# A minibinder against a Toprim domain-containing protein

The starting design was a 64-residue minibinder that paired its first strand with a strand of the target, a Toprim domain-containing protein from Alphaproteobacteria. Its second helix lay along a largely hydrophobic helical surface, with its first helix covering an adjoining patch. All structures and binding outcomes described here were computed, and none was measured.

Target sequence: MADADRGPEGELRHRFIGLFDNDRAGRRALARACEFDRRLVPYQDVFLLQPVMPVALVQGVARLRADGIALNKGLEALDWEIEDLLSQRLLANFEQRFPDCVLDTHNVRGKYHREFTRQGKVELRKYALAHATVADVDDILRLVKALRSYFGLLHSDISI

Starting binder sequence: QMTLEELIKKYKEELKKYKVDPDAPEFVIKGSNVASEFLAVILAPNVRARVYDEDGNLVLELNQ

Structure prediction before any mutation:
């Protein structure tokens, strides 16, 4: 995937980020990616989603890692997937309307993680496309700010 | 208030204004769902974004 962008010592020449769900499958996938390509560095090139993402970081990789650990103290047992970045309002309303689409709901310190059926993810996509607004994607926008800061990119206006 | 569907459509259309930068950072995410698509679309003006589904198939490629 990133082989064309390698430097003379095998390091990546272009900035690369792979982002994985923080569940058993995602943690295994990240580990396998690093085994396959030993040049990928956790917390530099490949990351797991976390319940509390750092806001707009301008510091280096070590600070990003330390902030993530500190912000998520006590939440380490909670899985976190990309769907969890949709607002609690939207997800709770979806669960109330379509309870059979949700296998289980975990709450640790006010952070909710939901396990969806495969069909439930299909239905959630339809529901979110039809009902979600800007108010429901704040956590995604925070992640965008963090990623842009990590890449050294100028902020674009992502407000409507 | 715009819906998420309208926002995704708007930003995909706006991406047509951007010239592909082969030196732009790469961003890859796994998860073919609306949150992954929105994230990729919003970030795409500044990165080369790819979204893969659970089976490893490429389902969205932006700013390429």
């Amino acid at each position: 995937m990133a082989d064309a962008d390698r430097g003379p010592e095998g390091e990546l020449r272009h900035r690369f980020i792979g982002l994985f769900d923080n569940d058993r499958a995602g943690r295994r996938a990240l580990a396998r990616a690093c085994e396959f390509d030993r040049r990928l560095v956790p917390y530099q090139d490949v990351f797991l989603l976390q319940p509390v993402m750092p806001v707009a970081l301008v510091q280096g990789v070590a600070r990003l890692r330390a902030d993530g650990i500190a912000l998520n103290k006590g939440l380490e047992a909670l899985d976190w997937e990309i769907e969890d970045l949709l607002s609690q309002r939207l997800l709770a309303n979806f669960e109330q309307r379509f309870p059979d689409c949700v296998l289980d709901t975990h709450n640790v310190r006010g952070k909710y993680h939901r396990e969806f059926t495969r069909q439930g993810k299909v239905e959630l996509r339809k529901y979110a496309l039809a009902h979600a607004t800007v108010a429901d994607v704040d956590d995604i926008l925070r992640l965008v700010k963090a990623l842009r800061s990590y890449f050294g990119l100028l902020h674009s206006d992502i407000s409507i | 208030q715009m819906t998420l569907e309208e926002l995704i459509k708007k930003y995909k259309e706006e991406l047509k204004k951007y010239k592909v930068d082969p030196d732009a950072p790469e961003f890859v995410i796994k998860g073919s769902n609306v949150a992954s698509e929105f994230l990729a679309v919003i970030l795409a003006p500044n990165v080369r974004a790819r979204v893969y589904d659970e089976d490893g198939n490429l389902v969205l490629e932006l700013n390429q």

Each variant was built from and compared with the reference, the best design up to that point. Substitutions always refer to the binder.

## Thr3Ile + Glu37Tyr

Put simply, Thr3Ile + Glu37Tyr was predicted to make the binder stick far less tightly. Binder Thr3 had only grazed the target, whereas Glu37, in the second helix, formed a salt bridge with target Arg125. Losing that charge pair was a plausible cause, but the variant could not be placed reliably, and the starting design remained the reference.

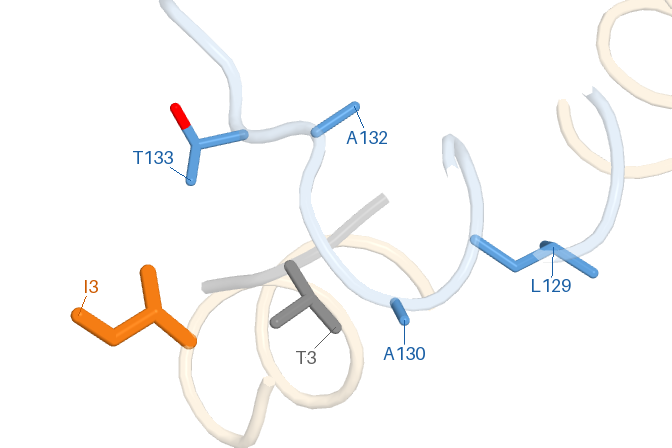
Thr3Ile, overlaid on the earlier pose near target Leu129, Ala130, Ala132 and Thr133, with the old side chain gray, the new one orange and target residues blue. Each close-up shows one of several predicted models, with close polar atoms joined by dashes; only those that persist from model to model count as bonds in the text.

## Phe27His + Leu43Ala

The Phe27His + Leu43Ala variant was likely to bind far less avidly than the reference. The binder's strand residue Phe27 had rested against target Ile17, Leu19 and Leu147, sharing the last with helical Leu43. A more polar ring and a shorter side chain probably depleted this hydrophobic cluster, although no dependable complex emerged to show it.

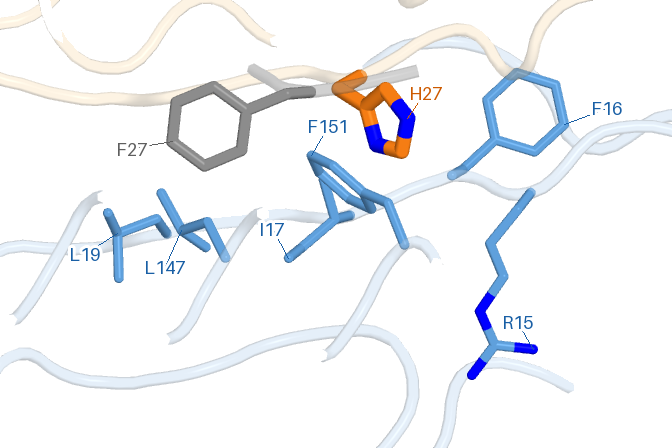
Phe27His beside target Ile17, Leu19, Leu147 and Phe151.

## Phe27Trp + Asn33Gln + Leu39Phe + Val47Leu

The computed consequence of Phe27Trp + Asn33Gln + Leu39Phe + Val47Leu for complex formation was a large loss. Binder Asn33 had hydrogen-bonded to target Glu83, Leu39 had met target Ile140 and Leu143, and Val47 had touched target Phe151. Every substitution added bulk, suggesting overcrowding, but the binding geometry was unresolved.

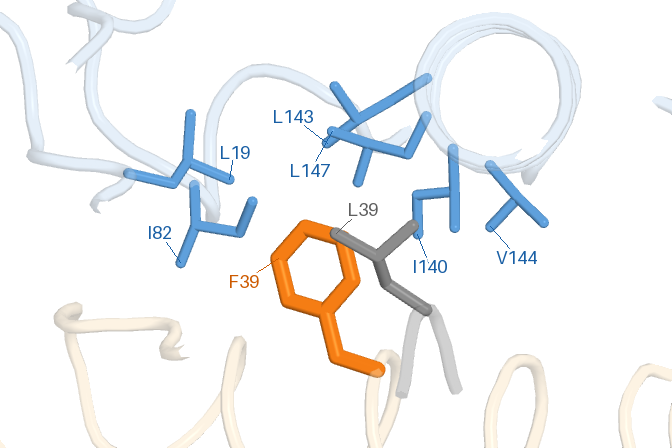
Leu39Phe among target Ile140, Leu143, Val144 and Leu147.

## Val28Leu + Ile29Val + Glu37Met + Phe38Met

Modeling suggested that, upon Val28Leu + Ile29Val + Glu37Met + Phe38Met, the binder lost much of its affinity. Its strand residues Val28 and Ile29 had together covered target Phe16, Leu19 and Ile82. The methionines removed both the charge facing target Arg125 and the ring lying against target Val137, Ile140 and Leu141. No trustworthy pose emerged, and these effects could not be separated.

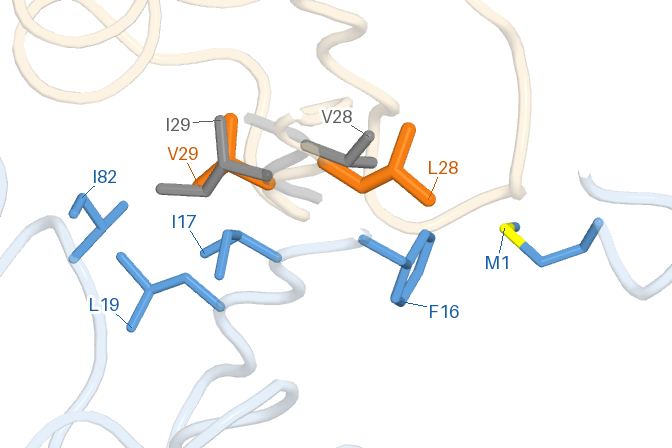
Val28Leu + Ile29Val near target Phe16, Ile17, Leu19 and Ile82.

## Glu5Pro + Pro25Gln

Glu5Pro + Pro25Gln was expected to loosen the binder's hold greatly. Binder Glu5 had contacted target Leu129, and Pro25, just before the strand, had sat against target Arg15 and Phe151. Adding proline may have disturbed the first helix, or removing it may have slackened the loop; the model was too uncertain to decide.

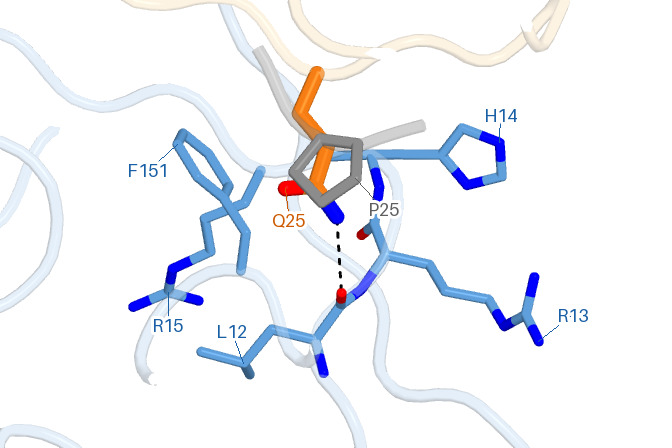
Pro25Gln near target His14, Arg15 and Phe151.

## Leu7Met + Ser36Ala

The Leu7Met + Ser36Ala variant was predicted to bind more avidly than the reference. In the binder's first helix, Met7 kept the contacts with target Val134 and Ile160 and also reached Thr133. In the second, Ala36 settled against target Ile82, which serine had only brushed. Methionine's flexibility and alanine's small, nonpolar, helix-favoring character could each have helped. This variant became the reference.

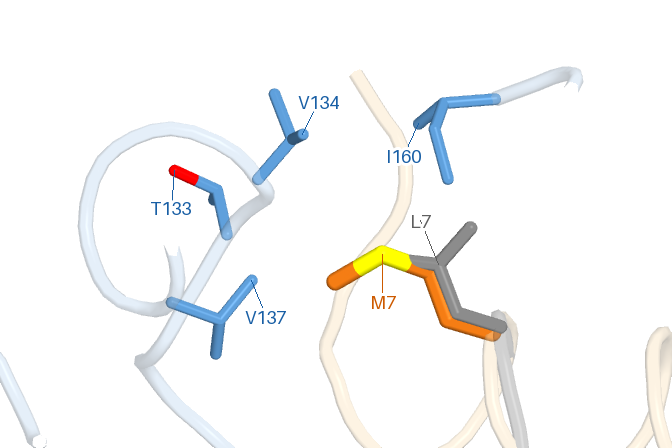
Leu7Met beside target Thr133, Val134, Val137 and Ile160.

## Lys10Arg + Tyr11Ser + Glu37Asp + Phe38Arg

For Lys10Arg + Tyr11Ser + Glu37Asp + Phe38Arg, the modeled effect on complex formation was a steep loss. Binder Lys10 and Tyr11 had hydrogen-bonded to the backbone of target Ser159, with the tyrosine also touching Ile160. Aspartate shortened the reach toward target Arg125, while arginine put charge where binder Phe38 had filled a hydrophobic patch. Either could have been costly, though no credible arrangement was found.

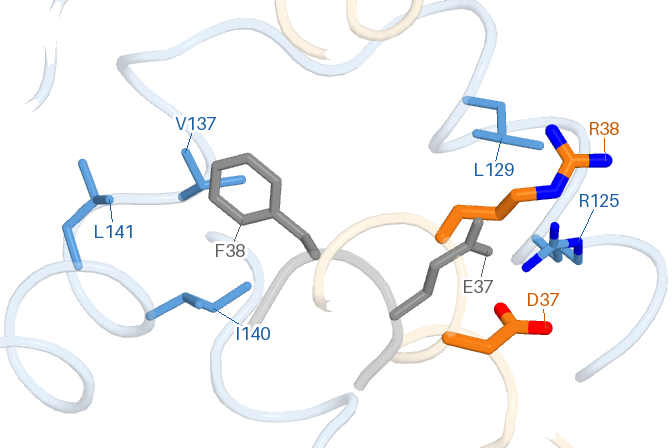
Phe38Arg + Glu37Asp, overlaid on the earlier pose near target Arg125, Val137, Ile140 and Leu141.

## Lys30Tyr + Ile42Val

Modeling indicated that the binder gained affinity upon Lys30Tyr + Ile42Val. Its strand residue Tyr30 preserved the backbone hydrogen bond to target Leu19 and added packing against Phe20, a natural partner for an aromatic ring. Binder Val42 touched target Leu141 as well as Val144, although isoleucine's backbone bond to Arg148 was absent from this model. Both substitutions were carried forward.

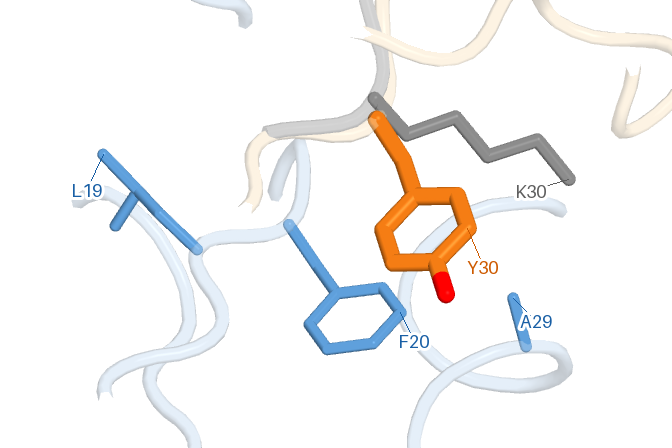
Lys30Tyr beside target Leu19, Phe20 and Ala29.

## Val28Ser + Ile29Leu + Ser32Asp + Asn33Gly

In short, Val28Ser + Ile29Leu + Ser32Asp + Asn33Gly was predicted to make the binder stick more tightly. Binder Ser28 maintained the strand pairing, while Leu29 kept target Leu19 but lost Ile82. In the binder's loop, Asp32 made only glancing contacts and Gly33 gave up a hydrogen bond to target Glu83, which instead bonded to the backbone of binder Val34. Glycine may have let the loop adjust, but the contacts did not fully explain the gain, particularly as binder Glu54 lost a salt bridge to target Lys121. This variant became the reference.

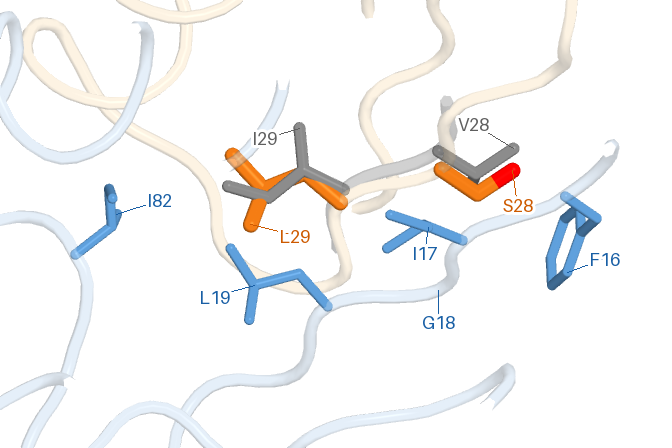
Val28Ser + Ile29Leu alongside target Phe16, Ile17, Leu19 and Ile82.

## Thr3Leu + Pro25Trp

The Thr3Leu + Pro25Trp variant was likely to bind about as well as the reference. Binder Leu3 engaged target Ala130 and His131, and Trp25 added target Phe16, Ile17 and Leu154 to proline's former partners. Broader contact from these loops brought no evident benefit, and the reference stood.

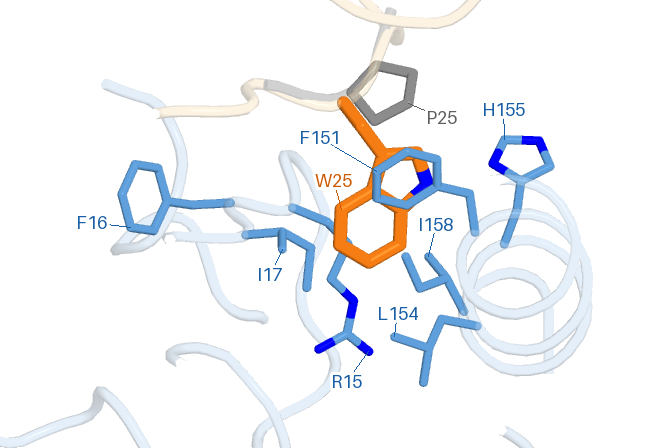
Pro25Trp among target Arg15, Phe16, Ile17, Phe151 and Leu154.

## Ala36Leu + Phe38Leu

The predicted result of Ala36Leu + Phe38Leu was a large loss in complex formation. Binder Leu36 still met target Ile82, but Leu38 fell short of target Leu141. Backbone hydrogen bonds from binder Tyr30 and Val34 to target Asp21 and Glu83, respectively, also disappeared. Extra bulk at one position and too little at the other may have unseated the helix.

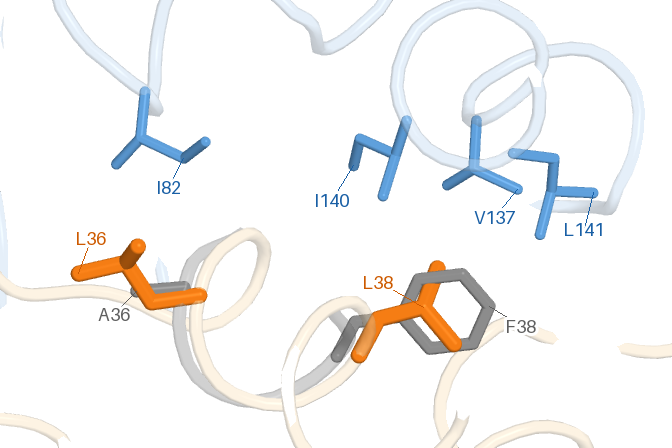
Phe38Leu + Ala36Leu against target Ile82, Val137, Ile140 and Leu141.

## Ser28Val + Ala35Leu

Modeling suggested that, with Ser28Val + Ala35Leu, the binder lost affinity. Restoring valine left the strand contacts unchanged. Early in the binder's second helix, Leu35 reached target Leu85 and Ile140 but lost alanine's contacts with Ile82 and Glu83. The backbone bonds from binder positions 34 and 35 to target Glu83 also vanished, suggesting that leucine pushed this end of the helix away.

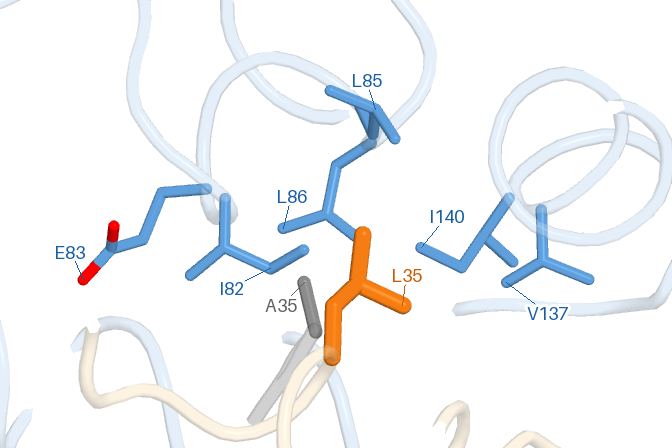
Ala35Leu near target Ile82, Glu83, Leu85, Leu86 and Ile140.

## Ala35Val + Val42Thr

Ala35Val + Val42Thr was expected to leave the binder sticking much as before. Binder Val35 also lost target Glu83 and gained Leu85 and Ile140, but unlike leucine it retained Ile82. Binder Thr42, similar in shape to valine, kept target Leu141 and Val144. New packing may have offset lost hydrogen bonds, and the reference was unchanged.

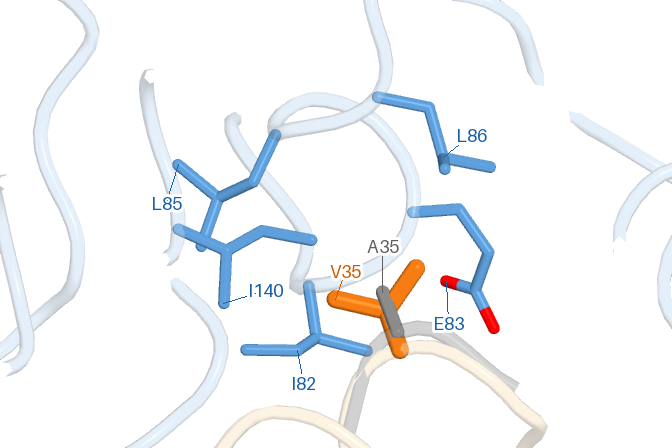
Ala35Val beside target Ile82, Glu83, Leu85, Leu86 and Ile140.

## Met2Lys + Asp32Ser

The Met2Lys + Asp32Ser variant was predicted to bind about as avidly as the reference. Near the binder's N-terminus, Lys2 found target Ile160, whereas methionine had only skirted the surface. Binder Ser32 remained as marginal as aspartate, suggesting little need for charge there. Neither substitution was kept.

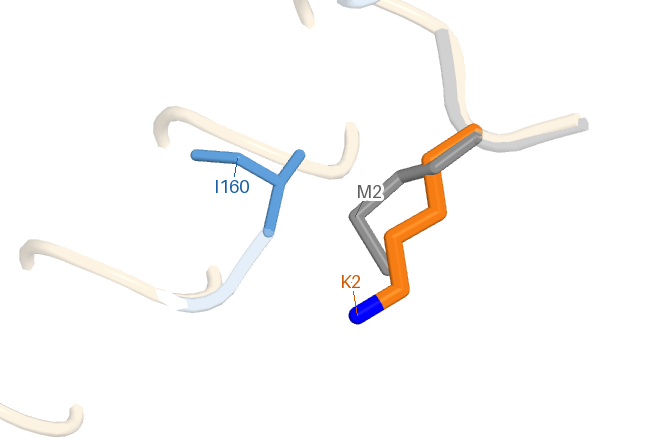
Met2Lys next to target Ile160.

## Val42Trp + Asn46Trp

The computed effect of Val42Trp + Asn46Trp on complex formation was a loss. Late in the binder's second helix, Trp42 added target Ile160, while Trp46 lay against target Arg148, Leu153 and Ser156 without asparagine's hydrogen bond to Arg148. The added surface perhaps failed to repay that lost bond or the cost of fitting such large rings.

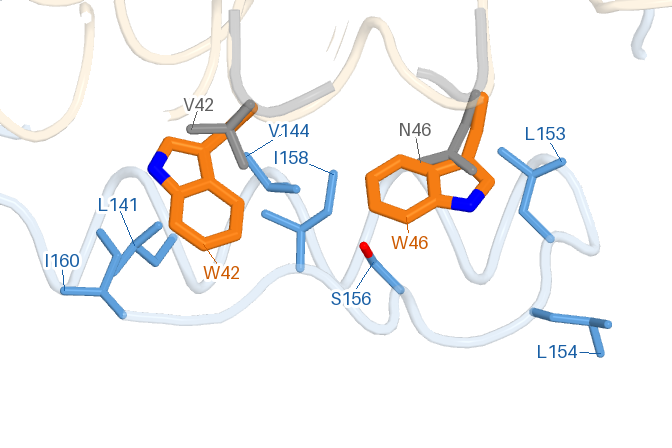
Val42Trp + Asn46Trp near target Leu141, Val144, Leu153, Ser156 and Ile160.

## Phe38Leu + Leu39Asn

Modeling suggested that affinity fell sharply upon Phe38Leu + Leu39Asn. Binder Phe38 and Leu39 had together covered target Val137, Ile140, Leu141, Leu143 and Val144. Shrinking one and making the other polar probably undermined this hydrophobic seam, though the variant had no well-defined placement.

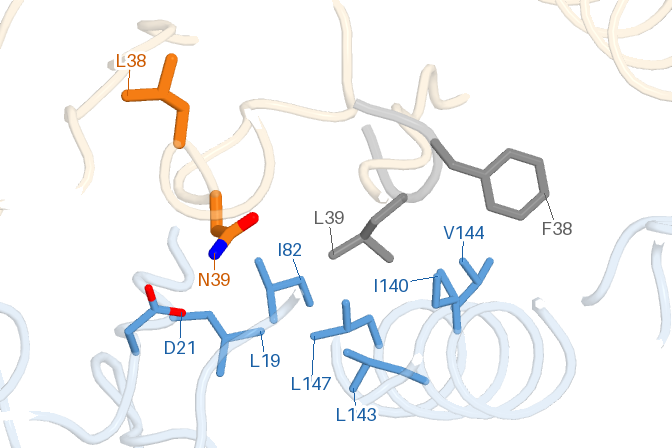
Leu39Asn + Phe38Leu, overlaid on the earlier pose near target Ile140, Leu143, Val144 and Leu147.

## The final design and what the target favors

The best design combined Leu7Met + Val28Ser + Ile29Leu + Lys30Tyr + Ser32Asp + Asn33Gly + Ser36Ala + Ile42Val. Its interface was modeled with confidence, and it was predicted to bind far better than the starting design.

Final binder sequence: QMTLEEMIKKYKEELKKYKVDPDAPEFSLYGDGVAAEFLAVVLAPNVRARVYDEDGNLVLELNQ

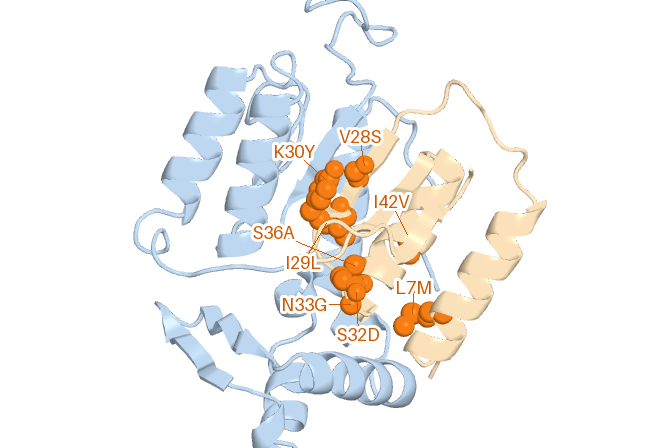
The final complex, with the target pale blue, the binder pale orange and side chains that differ from the start as orange spheres.

Because substitutions came in groups, preferences at single positions remained inferences. The predictions favored a binder strand paired through its backbone with target Arg15 to Asp21, presenting aromatic side chains at binder positions 27 and 30. Along the binder's second helix, they favored hydrophobic Phe38, Leu39 and Leu43, small residues at 35 and 36, and a compact one at 42. Binder Glu37 and Asn46 supplied polar partners for target Arg125 and Arg148, while binder Met7 and Gly33 belonged to favorable combinations.

The predictions argued against combinations that shrank the central hydrophobic residues or made them polar, replaced binder Glu37, or loaded the second helix with bulky side chains. The binder's peripheral positions 2 and 32 tolerated change, and extra contacts alone did not ensure better predicted binding.